The starting design was an antibody Fv modelled against a cupin domain-containing protein from Alphaproteobacteria, with heavy CDR-H2 supplying most of the contacts. All structures and binding outcomes here are computer predictions, and none was measured.

Target sequence: MAKVIRVSDKSDIQEAPGLDAVAELGIEYGVLAEMPARGLSFAKGRVPSGGTVPMHAGPGDYALFVTAGSGFLTLYNAEGAETDRLRYAPGDLILFPPNSQHGWINDAETDFEWFGVDIAAG

Starting Fv: VH: QVQLVQSGAEVVKPGASVKVSCKASGYTITKYSIHWVRQAPGQGLEWIGSIFLGASFLNYAQKFQGRATLTVDTSISTAYMELSRLRSDDTAVYYCTRSGFSDGNYFDVWGKGTTVTVSS VL: DIVMTQTPLSLSVTPGQPASISCKSSQSVVYSDGESLLSWYLQKPGQSPQSLIYKVSNRVSGVPDRFSGSGSGTDFTLKISRVEAEDVGVYYCGQSVQFPDTFGSGTKVEIK

Here is the predicted structure of the unmutated complex.
């Protein structure tokens, strides 16, 4: 049966007690849906205004669609040194290969928000 | 009831790898992060890393980067920690634990531990 | 890394008497919501750790009210108002505000 899940609703984010804090990263996050047989997980995430997210990675492919806010994606080499800062904005699609070390700088006065798809490593 | 059930004790040789399992029951494994913490004989607690499947958040303490690998198989609700290139100072009890988000960011449920002994 | 310093390293307590354990962090453990992500754990002999207190002062469900936590900034305290035999073990403070998560070195509590 088809299902409608609201991703970028200000009231959902403001009133969504289901968003969980990943405090060590400074990320608030909520799983929207899963398709386990296909290795897919769908989620929304948020970095509060002024937040900085340290270097991290995931084991699978991740597709991230920016739904709100502007800031920087920080990129790192294998030694953990920052190599680039790439500006993101609403409407951007960002693709992360497995084990892509990255972080975020939300230098804006508004929240950075995204919709993401995690594709499990085969 | 919420439980984390760990695999049994391991005795391994230096240079080998070990893979410890942690089976979750009584909750949805993708709703919590799984952390690995070890305790060498007579020592305190040392954080190894964490994995949160719902968001692909995978992090390691620097000393374990490149040696530890954390994974989760959601089809059997089981988390794994693999530690490679073992040496004698890796002898410890290895715990899995989960971090609760809704009540605060703390380790609310712990496995009973898996003793890993590295000896020649 | 945030260094967590516990004092004392050990306590020998007459049953029924109070105990107090200090935990100092090398930097702030305050999350962006204003809460300090400082927790206390007890490891009883031969057991895995168990949570006692989270966010400085909140008792985990089932933890007796003789346990209380307090503190702010970088200085935190766990108090046991009347130590009982079942309280014997090693107490750890821990922070979960940034990676790597870190713990104090532990305070061993024994009955005298």
């Amino acid at each position: 049966m088809a299902k409608v899940i609201r991703v970028s609703d200000k009231s959902d984010i403001q009133e969504a007690p289901g968003l969980d804090a990943v405090a060590e990263l400074g990320i608030e996050y909520g799983v929207l849906a899963e398709m386990p047989a296909r290795g897919l997980s769908f989620a929304k995430g948020r970095v509060p205004s002024g937040g900085t997210v340290p270097m991290h990675a995931g084991p699978g492919d991740y597709a991230l669609f920016v739904t709100a806010g502007s800031g920087f994606l920080t990129l790192y080499n294998a030694e953990g040194a920052e190599t680039d800062r790439l500006r993101y904005a609403p409407g951007d699609l960002i693709l992360f290969p497995p084990n892509s070390q990255h972080g975020w700088i939300n230098d804006a006065e508004t929240d950075f928000e995204w919709f993401g798809v995690d594709i499990a490593a085969g | 009831q919420v439980q984390l059930v760990q695999s049994g004790a391991e005795v391994v040789k230096p240079g080998a790898s070990v893979k410890v399992s942690c089976k979750a029951s009584g909750y949805t494994i993708t709703k919590y992060s799984i952390h690995w913490v070890r305790q060498a004989p007579g020592q305190g607690l040392e954080w190894i890393g964490s994995i949160f499947l719902g968001a692909s958040f995978l992090n390691y303490a620097q000393k374990f980067q490149g040696r530890a690998t954390l994974t989760v198989d959601t089809s059997i609700s089981t988390a794994y920690m693999e530690l490679s290139r073992l040496r004698s100072d890796d002898t410890a009890v290895y715990y899995c634990t989960r971090s609760g988000f809704s009540d605060g960011n703390y380790f609310d449920v712990w496995g009973k531990g898996t003793t890993v002994t590295v000896s020649s | 890394d945030i260094v967590m310093t516990q004092t004392p390293l050990s306590l020998s307590v007459t049953p029924g008497q109070p105990a107090s354990i200090s935990c100092k962090s090398s930097q702030s453990v305050v999350y962006s919501d204003g809460e300090s992500l400082l927790s206390w754990y007890l490891q009883k002999p031969g057991q895995s750790p168990q949570s006692l207190i989270y966010k400085v002062s909140n008792r985990v469900s089932g933890v007796p009210d003789r346990f209380s936590g307090s503190g702010s900034g970088t200085d935190f305290t766990l108090k046991i108002s009347r130590v009982e035999a079942e309280d014997v073990g090693v107490y750890y403070c821990g922070q979960s505000v940034q990676f790597p998560d870190t713990f104090g070195s532990g305070t061993k509590v024994e009955i005298k």

Numbering runs sequentially along each chain, and binder residues are always marked heavy or light. CDR-H2 lay across target Tyr29 and the loop from target His56 to Pro59. CDR-H3 and light CDR-L1 and CDR-L3 covered target Asp20 to Leu25, where a strand runs into a helix.

Trial 1 changed heavy Leu53 to Met and heavy Phe101 to Asp. The leucine, in CDR-H2, had grazed target Asp118, while the phenylalanine, in CDR-H3, had rested on target Asp20, Ala21 and Val22. The pair was computed to be about neutral, so the start remained the baseline, the best design so far. The methionine reached target Pro59 and the aspartate found no steady partner, so a gain may have offset a loss.

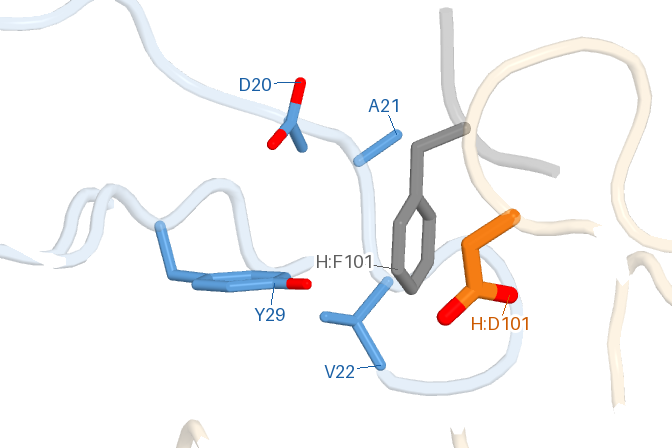
Heavy Phe101 to Asp near target Asp20, Ala21, Val22 and Tyr29, with the old side chain gray, the new one orange and the target blue. These views use one predicted model apiece and draw its polar contacts as dashes; a bond that most other predictions lack is treated as absent in the text.

Trial 2 combined heavy Phe57 to Tyr with heavy Leu58 to Ile. The ring had touched target Val22, Leu25, Ile27, Tyr29 and His56, and the leucine had lain against target Gly58 and Pro59, its backbone hydrogen-bonded to target Ala57. These edits were computed to be favorable and entered the baseline. The tyrosine kept target Val22 and Leu25, and the isoleucine kept the backbone bond and target Pro59. The contacts thinned, so they do not explain the gain.

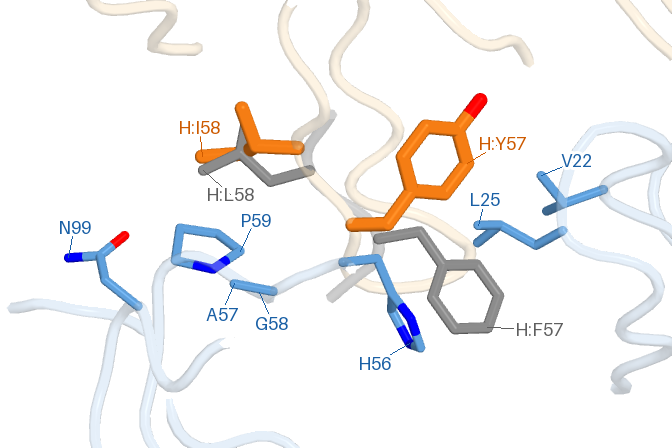
Heavy Phe57 to Tyr and Leu58 to Ile beside target Val22, Leu25 and His56 to Pro59.

In trial 3, heavy Ser56 to Asn came with heavy Phe101 to Val. The serine had hydrogen-bonded to target Asp118, and the ring now sat on target Ala21 and Ala23. The result was computed to be unfavorable, and the baseline stood. The asparagine met target Gly58 and Tyr62 but lacked the Asp118 bond, and the valine made no lasting contact. Either loss could have been responsible.

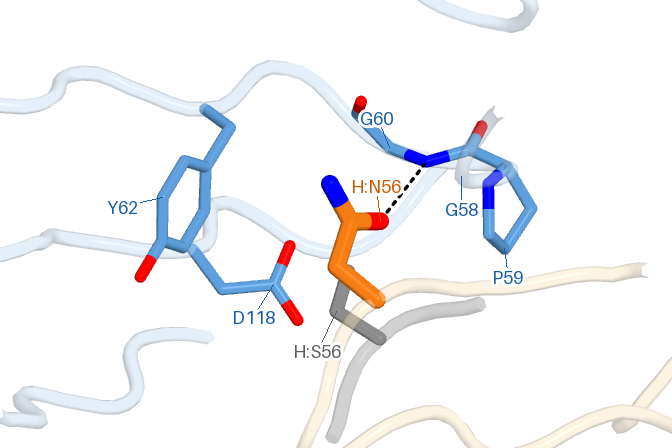
Heavy Ser56 to Asn among target Gly58, Pro59, Tyr62 and Asp118.

Trial 4 tested heavy Phe52 to Ser, replacing a CDR-H2 ring that leaned on target Val22 and Tyr29. Computed to be favorable, it was carried forward. The serine only brushed target Tyr29, while heavy Leu53 gained contact with target Pro59. Removing bulk may have let the loop settle more comfortably.

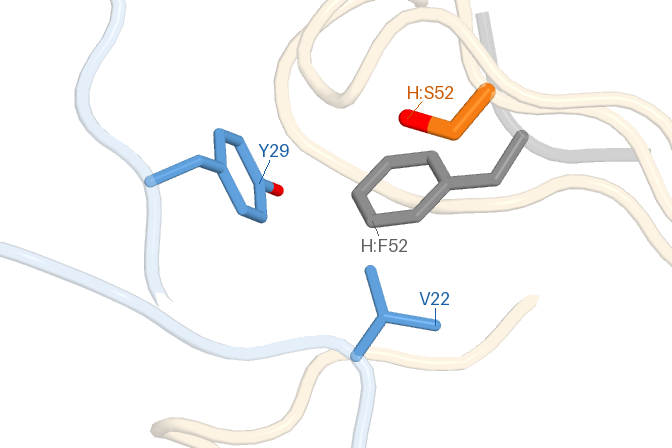
Heavy Phe52 to Ser next to target Val22 and Tyr29.

Trial 5 paired heavy Phe101 to Trp with light Phe99 to Leu. The heavy ring had covered target Ala21 and Ala23, and the light one, in CDR-L3, target Glu24 and Leu25. Together the edits were computed to be strongly unfavorable and were dropped. The variant could not be placed reliably on the target, leaving no contacts to interpret.

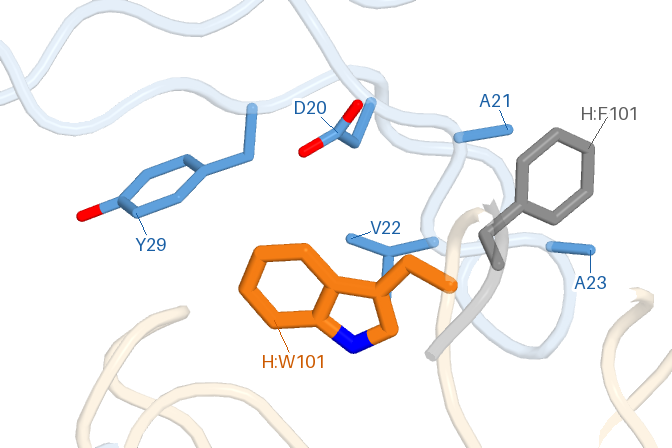
Heavy Phe101 to Trp with target Asp20 to Ala23 and Tyr29.

Trial 6 made light Phe99 to Leu alone, at that same contact with target Glu24 and Leu25. This was also computed to be strongly unfavorable and was rejected. The leucine kept target Glu24 but lost Leu25, and the heavy chain lost hydrogen bonds to target Met55 and Asp20. A broad ring was probably needed to span this helix face, and this edit could have been enough to account for trial 5.

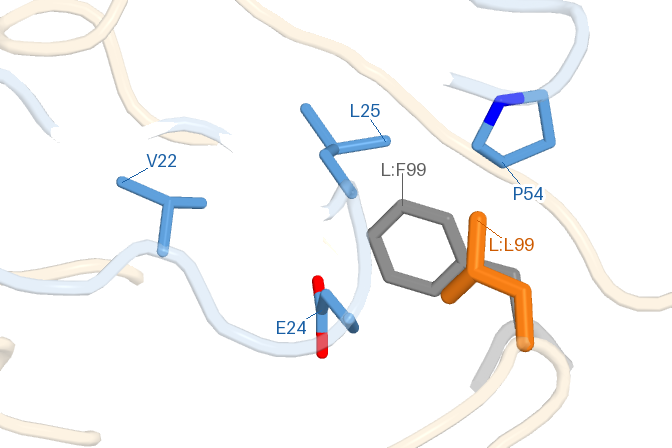
Light Phe99 to Leu near target Val22, Glu24, Leu25 and Pro54.

Trial 7 introduced heavy Tyr57 to His and heavy Phe101 to Tyr. The old rings had touched target Val22 and Leu25, and target Ala21 and Ala23, respectively. The baseline stayed, as the combination was computed to be unfavorable. The histidine kept both partners, but the new tyrosine only skimmed target Asp20, and hydrogen bonds to target Asp118, Met55 and Asp20 disappeared elsewhere. More polar rings may have suited these nonpolar patches less well, though neither edit was isolated.

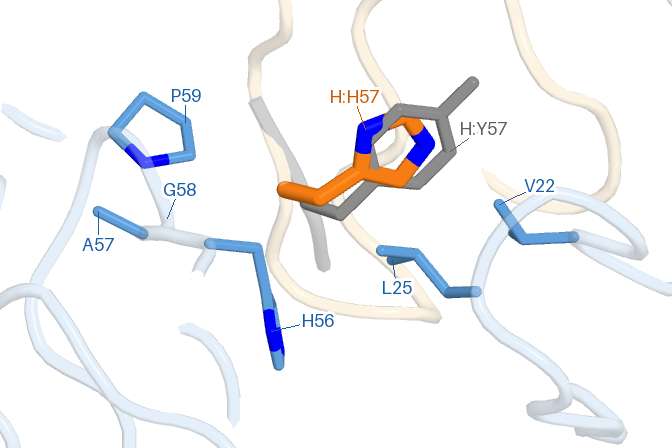
Heavy Tyr57 to His beside target Val22, Leu25 and His56 to Pro59.

Trial 8 was heavy Ser56 to Leu, where the serine had nestled against target Tyr62 and hydrogen-bonded to target Asp118. It was computed to be highly unfavorable and was discarded. The leucine touched both residues but could not supply the bond, which likely left a carboxylate against a greasy side chain. The asparagine in trial 3 had also been larger and had missed that bond.

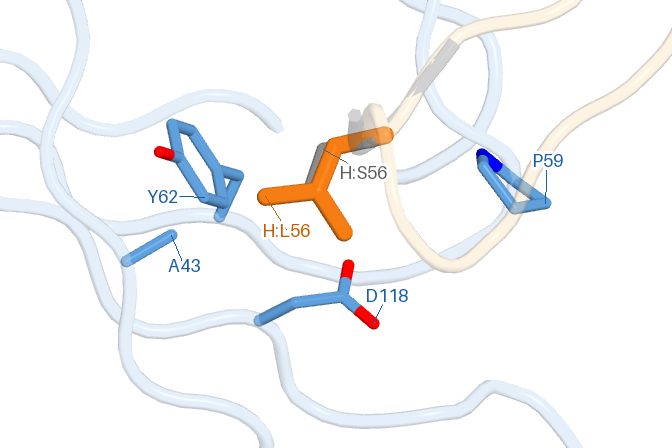
Heavy Ser56 to Leu among target Ala43, Pro59, Tyr62 and Asp118.

In trial 9 the edit was heavy Gly54 to Glu, at a CDR-H2 position in faint contact with target Tyr29, Val31 and Ala43. The change was computed to be strongly unfavorable and was not kept. No dependable bound arrangement emerged. Perhaps there was no room for a long, charged side chain, or the loop needed glycine's backbone freedom.

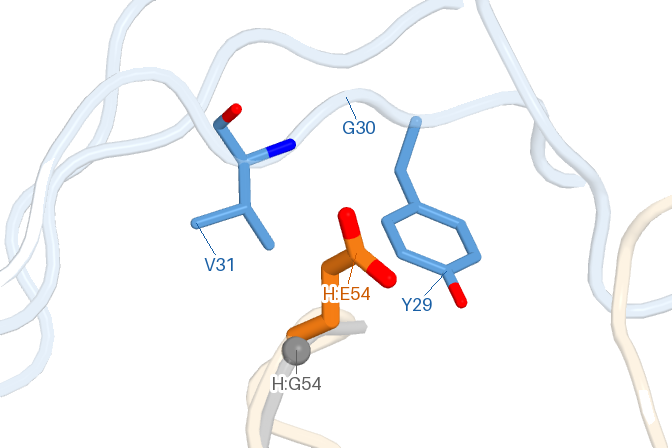
Heavy Gly54 to Glu, overlaid on the baseline's pose, with target Tyr29, Gly30 and Val31.

Trial 10 joined heavy Tyr57 to Trp with heavy Ile58 to Thr. The tyrosine had sat on target Val22 and Leu25, and the isoleucine on target Gly58 and Pro59, with its backbone bonded to target Ala57. Computed to be very unfavorable, both were left behind. The tryptophan added target His56, and the threonine added a hydrogen bond to the target Ala57 backbone but gave up Gly58 and Pro59. That lost nonpolar contact, or the larger ring, may have outweighed the additions.

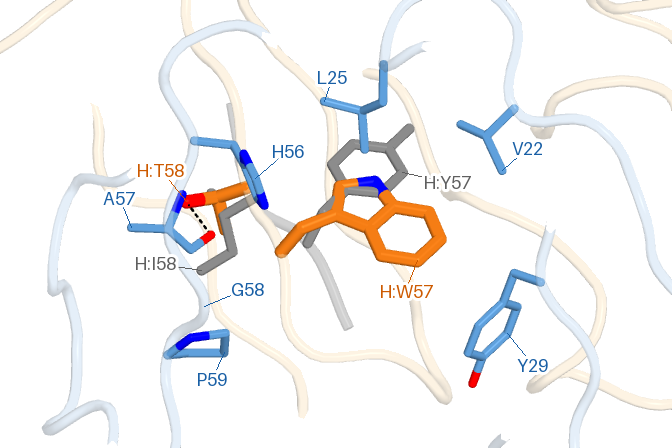
Heavy Tyr57 to Trp and Ile58 to Thr around target Val22, Leu25, Tyr29 and His56 to Pro59.

Trial 11 put heavy Leu53 to Gly alongside light Phe99 to Leu. The old residues had contacted target Pro59 and target Glu24 and Leu25, respectively. This pairing was computed to be strongly unfavorable, leaving the baseline unchanged. Its position on the target was uncertain, and since the light edit was already costly alone, little could be learned about the glycine.

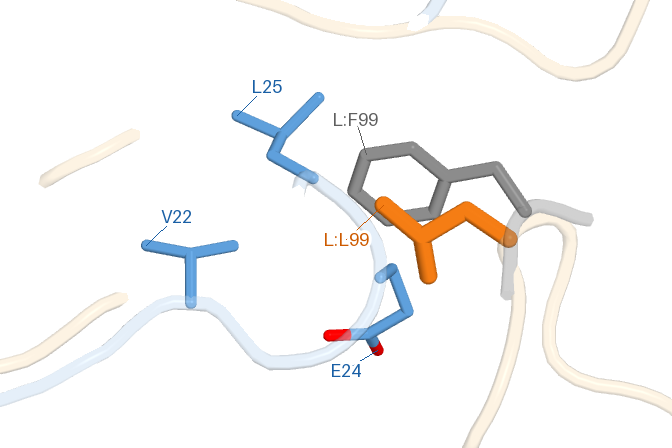
Light Phe99 to Leu, overlaid on the baseline's pose, with target Val22, Glu24 and Leu25.

Trial 12 changed heavy Ala55 to His, at a CDR-H2 position that had touched only target Tyr29. The edit was computed to be favorable and joined the baseline. The histidine lay against target Asp20, Val22 and Tyr29 and hydrogen-bonded to Asp20, a residue to which heavy Ser102 lost its own bond. Heavy Ser56 gained a bond to target Tyr29, and heavy Phe101 shifted back onto target Asp20 and Val22. A polar ring plausibly suited this spot by both filling space and pairing with the acid.

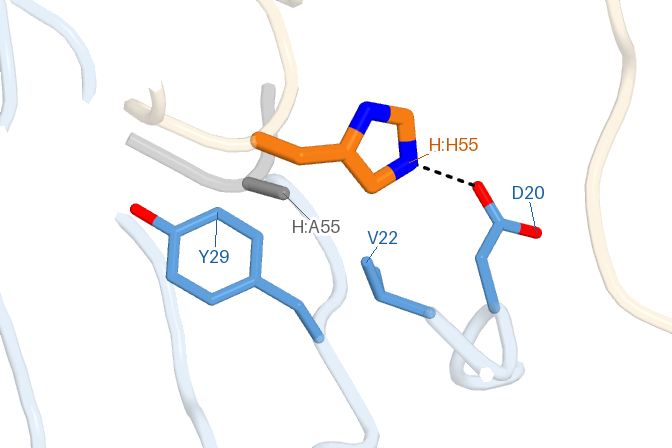
Heavy Ala55 to His with target Asp20, Val22 and Tyr29.

Trial 13 brought heavy Asn59 to Thr and light Ser32 to Lys. The asparagine had hydrogen-bonded to the backbone of target Met55, while the serine, in CDR-L1, had no regular partner. The two were computed to be favorable together and were adopted. The threonine only grazed target Met55 and His56, but the lysine formed a salt bridge with target Glu28. That charge pair was the likelier source of the gain, although it was not tested separately.

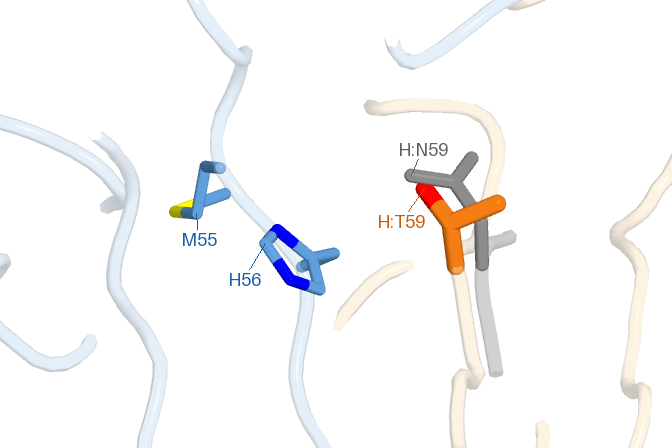
Heavy Asn59 to Thr beside target Met55 and His56.

Trial 14 combined heavy Phe101 to Ala with light Ser96 to Arg. The ring had covered target Asp20 to Val22, and the serine, in CDR-L3, had just reached target Ala23 and Glu24. The outcome was computed to be unfavorable, so neither was retained. The arginine made a salt bridge with target Glu24, but the alanine fell out of contact, and heavy Ser102 and Asn105 lost their bonds to target Ala21 and Glu24, respectively. The new charge pair apparently did not compensate for a loosened CDR-H3.

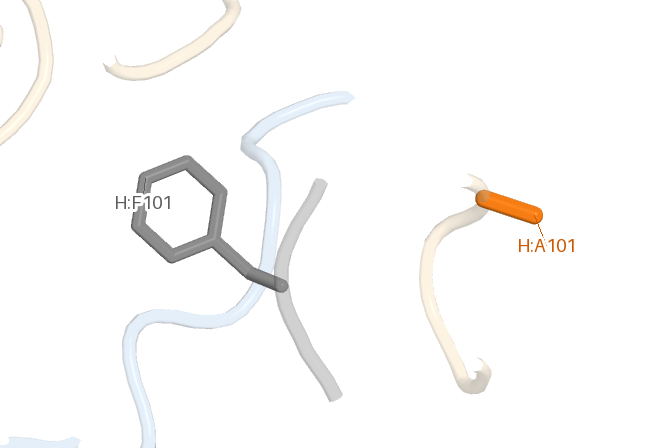
Heavy Phe101 to Ala, with the baseline overlaid on the new pose and no target residue near enough to draw.

Trial 15 tried light Tyr31 to Trp, at a CDR-L1 ring resting on target Ala21 and Ala23. It was computed to be essentially neutral, and the tyrosine stayed. The tryptophan kept both contacts and added target Gly26, suggesting that either ring covered this patch adequately.

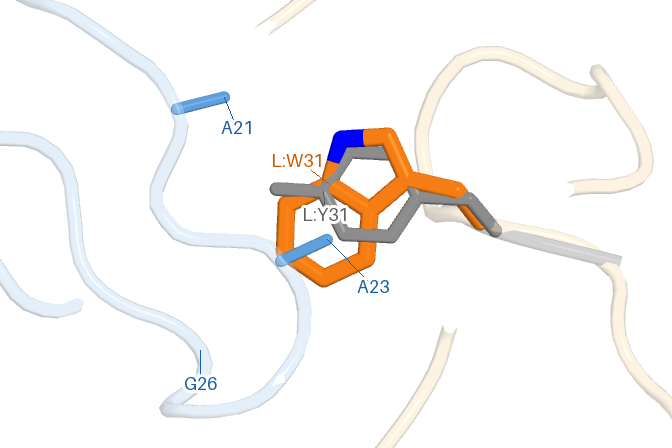
Light Tyr31 to Trp over target Ala21, Ala23 and Gly26.

The best design overall came from trial 13 and carried heavy Ser52, His55, Tyr57, Ile58 and Thr59 with light Lys32. Its predicted binding was far better than the start's, with a confidently modelled interface.

Final Fv: VH: QVQLVQSGAEVVKPGASVKVSCKASGYTITKYSIHWVRQAPGQGLEWIGSISLGHSYITYAQKFQGRATLTVDTSISTAYMELSRLRSDDTAVYYCTRSGFSDGNYFDVWGKGTTVTVSS VL: DIVMTQTPLSLSVTPGQPASISCKSSQSVVYKDGESLLSWYLQKPGQSPQSLIYKVSNRVSGVPDRFSGSGSGTDFTLKISRVEAEDVGVYYCGQSVQFPDTFGSGTKVEIK

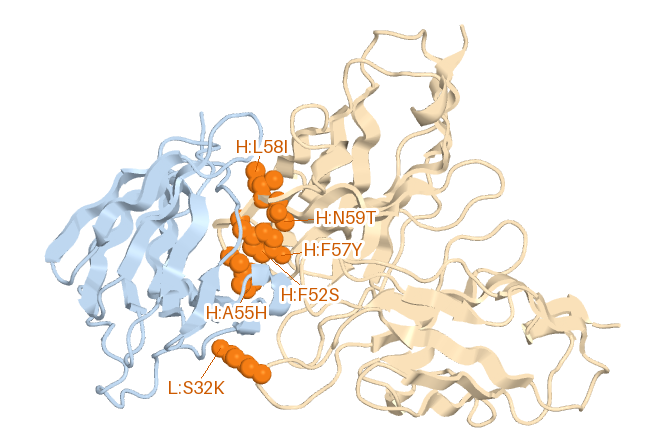
The final complex, with the target pale blue, the binder pale orange and the side chains that differ from the start as orange spheres.

For this target, the predictions favored a closely fitted CDR-H2 and aromatic cover over target Asp20 to Leu25. The clearest preferences, from single edits, were light Phe99 against target Glu24 and Leu25, a small hydrogen-bonding serine at heavy 56 for target Asp118, glycine at heavy 54, serine over phenylalanine at heavy 52, and histidine at heavy 55 for target Asp20. Paired edits gave looser support to heavy Tyr57 on target Val22 and Leu25, heavy Ile58 on target Pro59, and light Lys32 opposite target Glu28. Phenylalanine was the safest choice at heavy 101, though one pair removed it without net cost, and light 31 accepted tyrosine or tryptophan.

The predictions argued against leucine at light 99 or heavy 56, glutamate at heavy 54, and tryptophan with threonine at heavy 57 and 58. They also cautioned against gaining a salt bridge or hydrogen bond at the expense of existing nonpolar contact.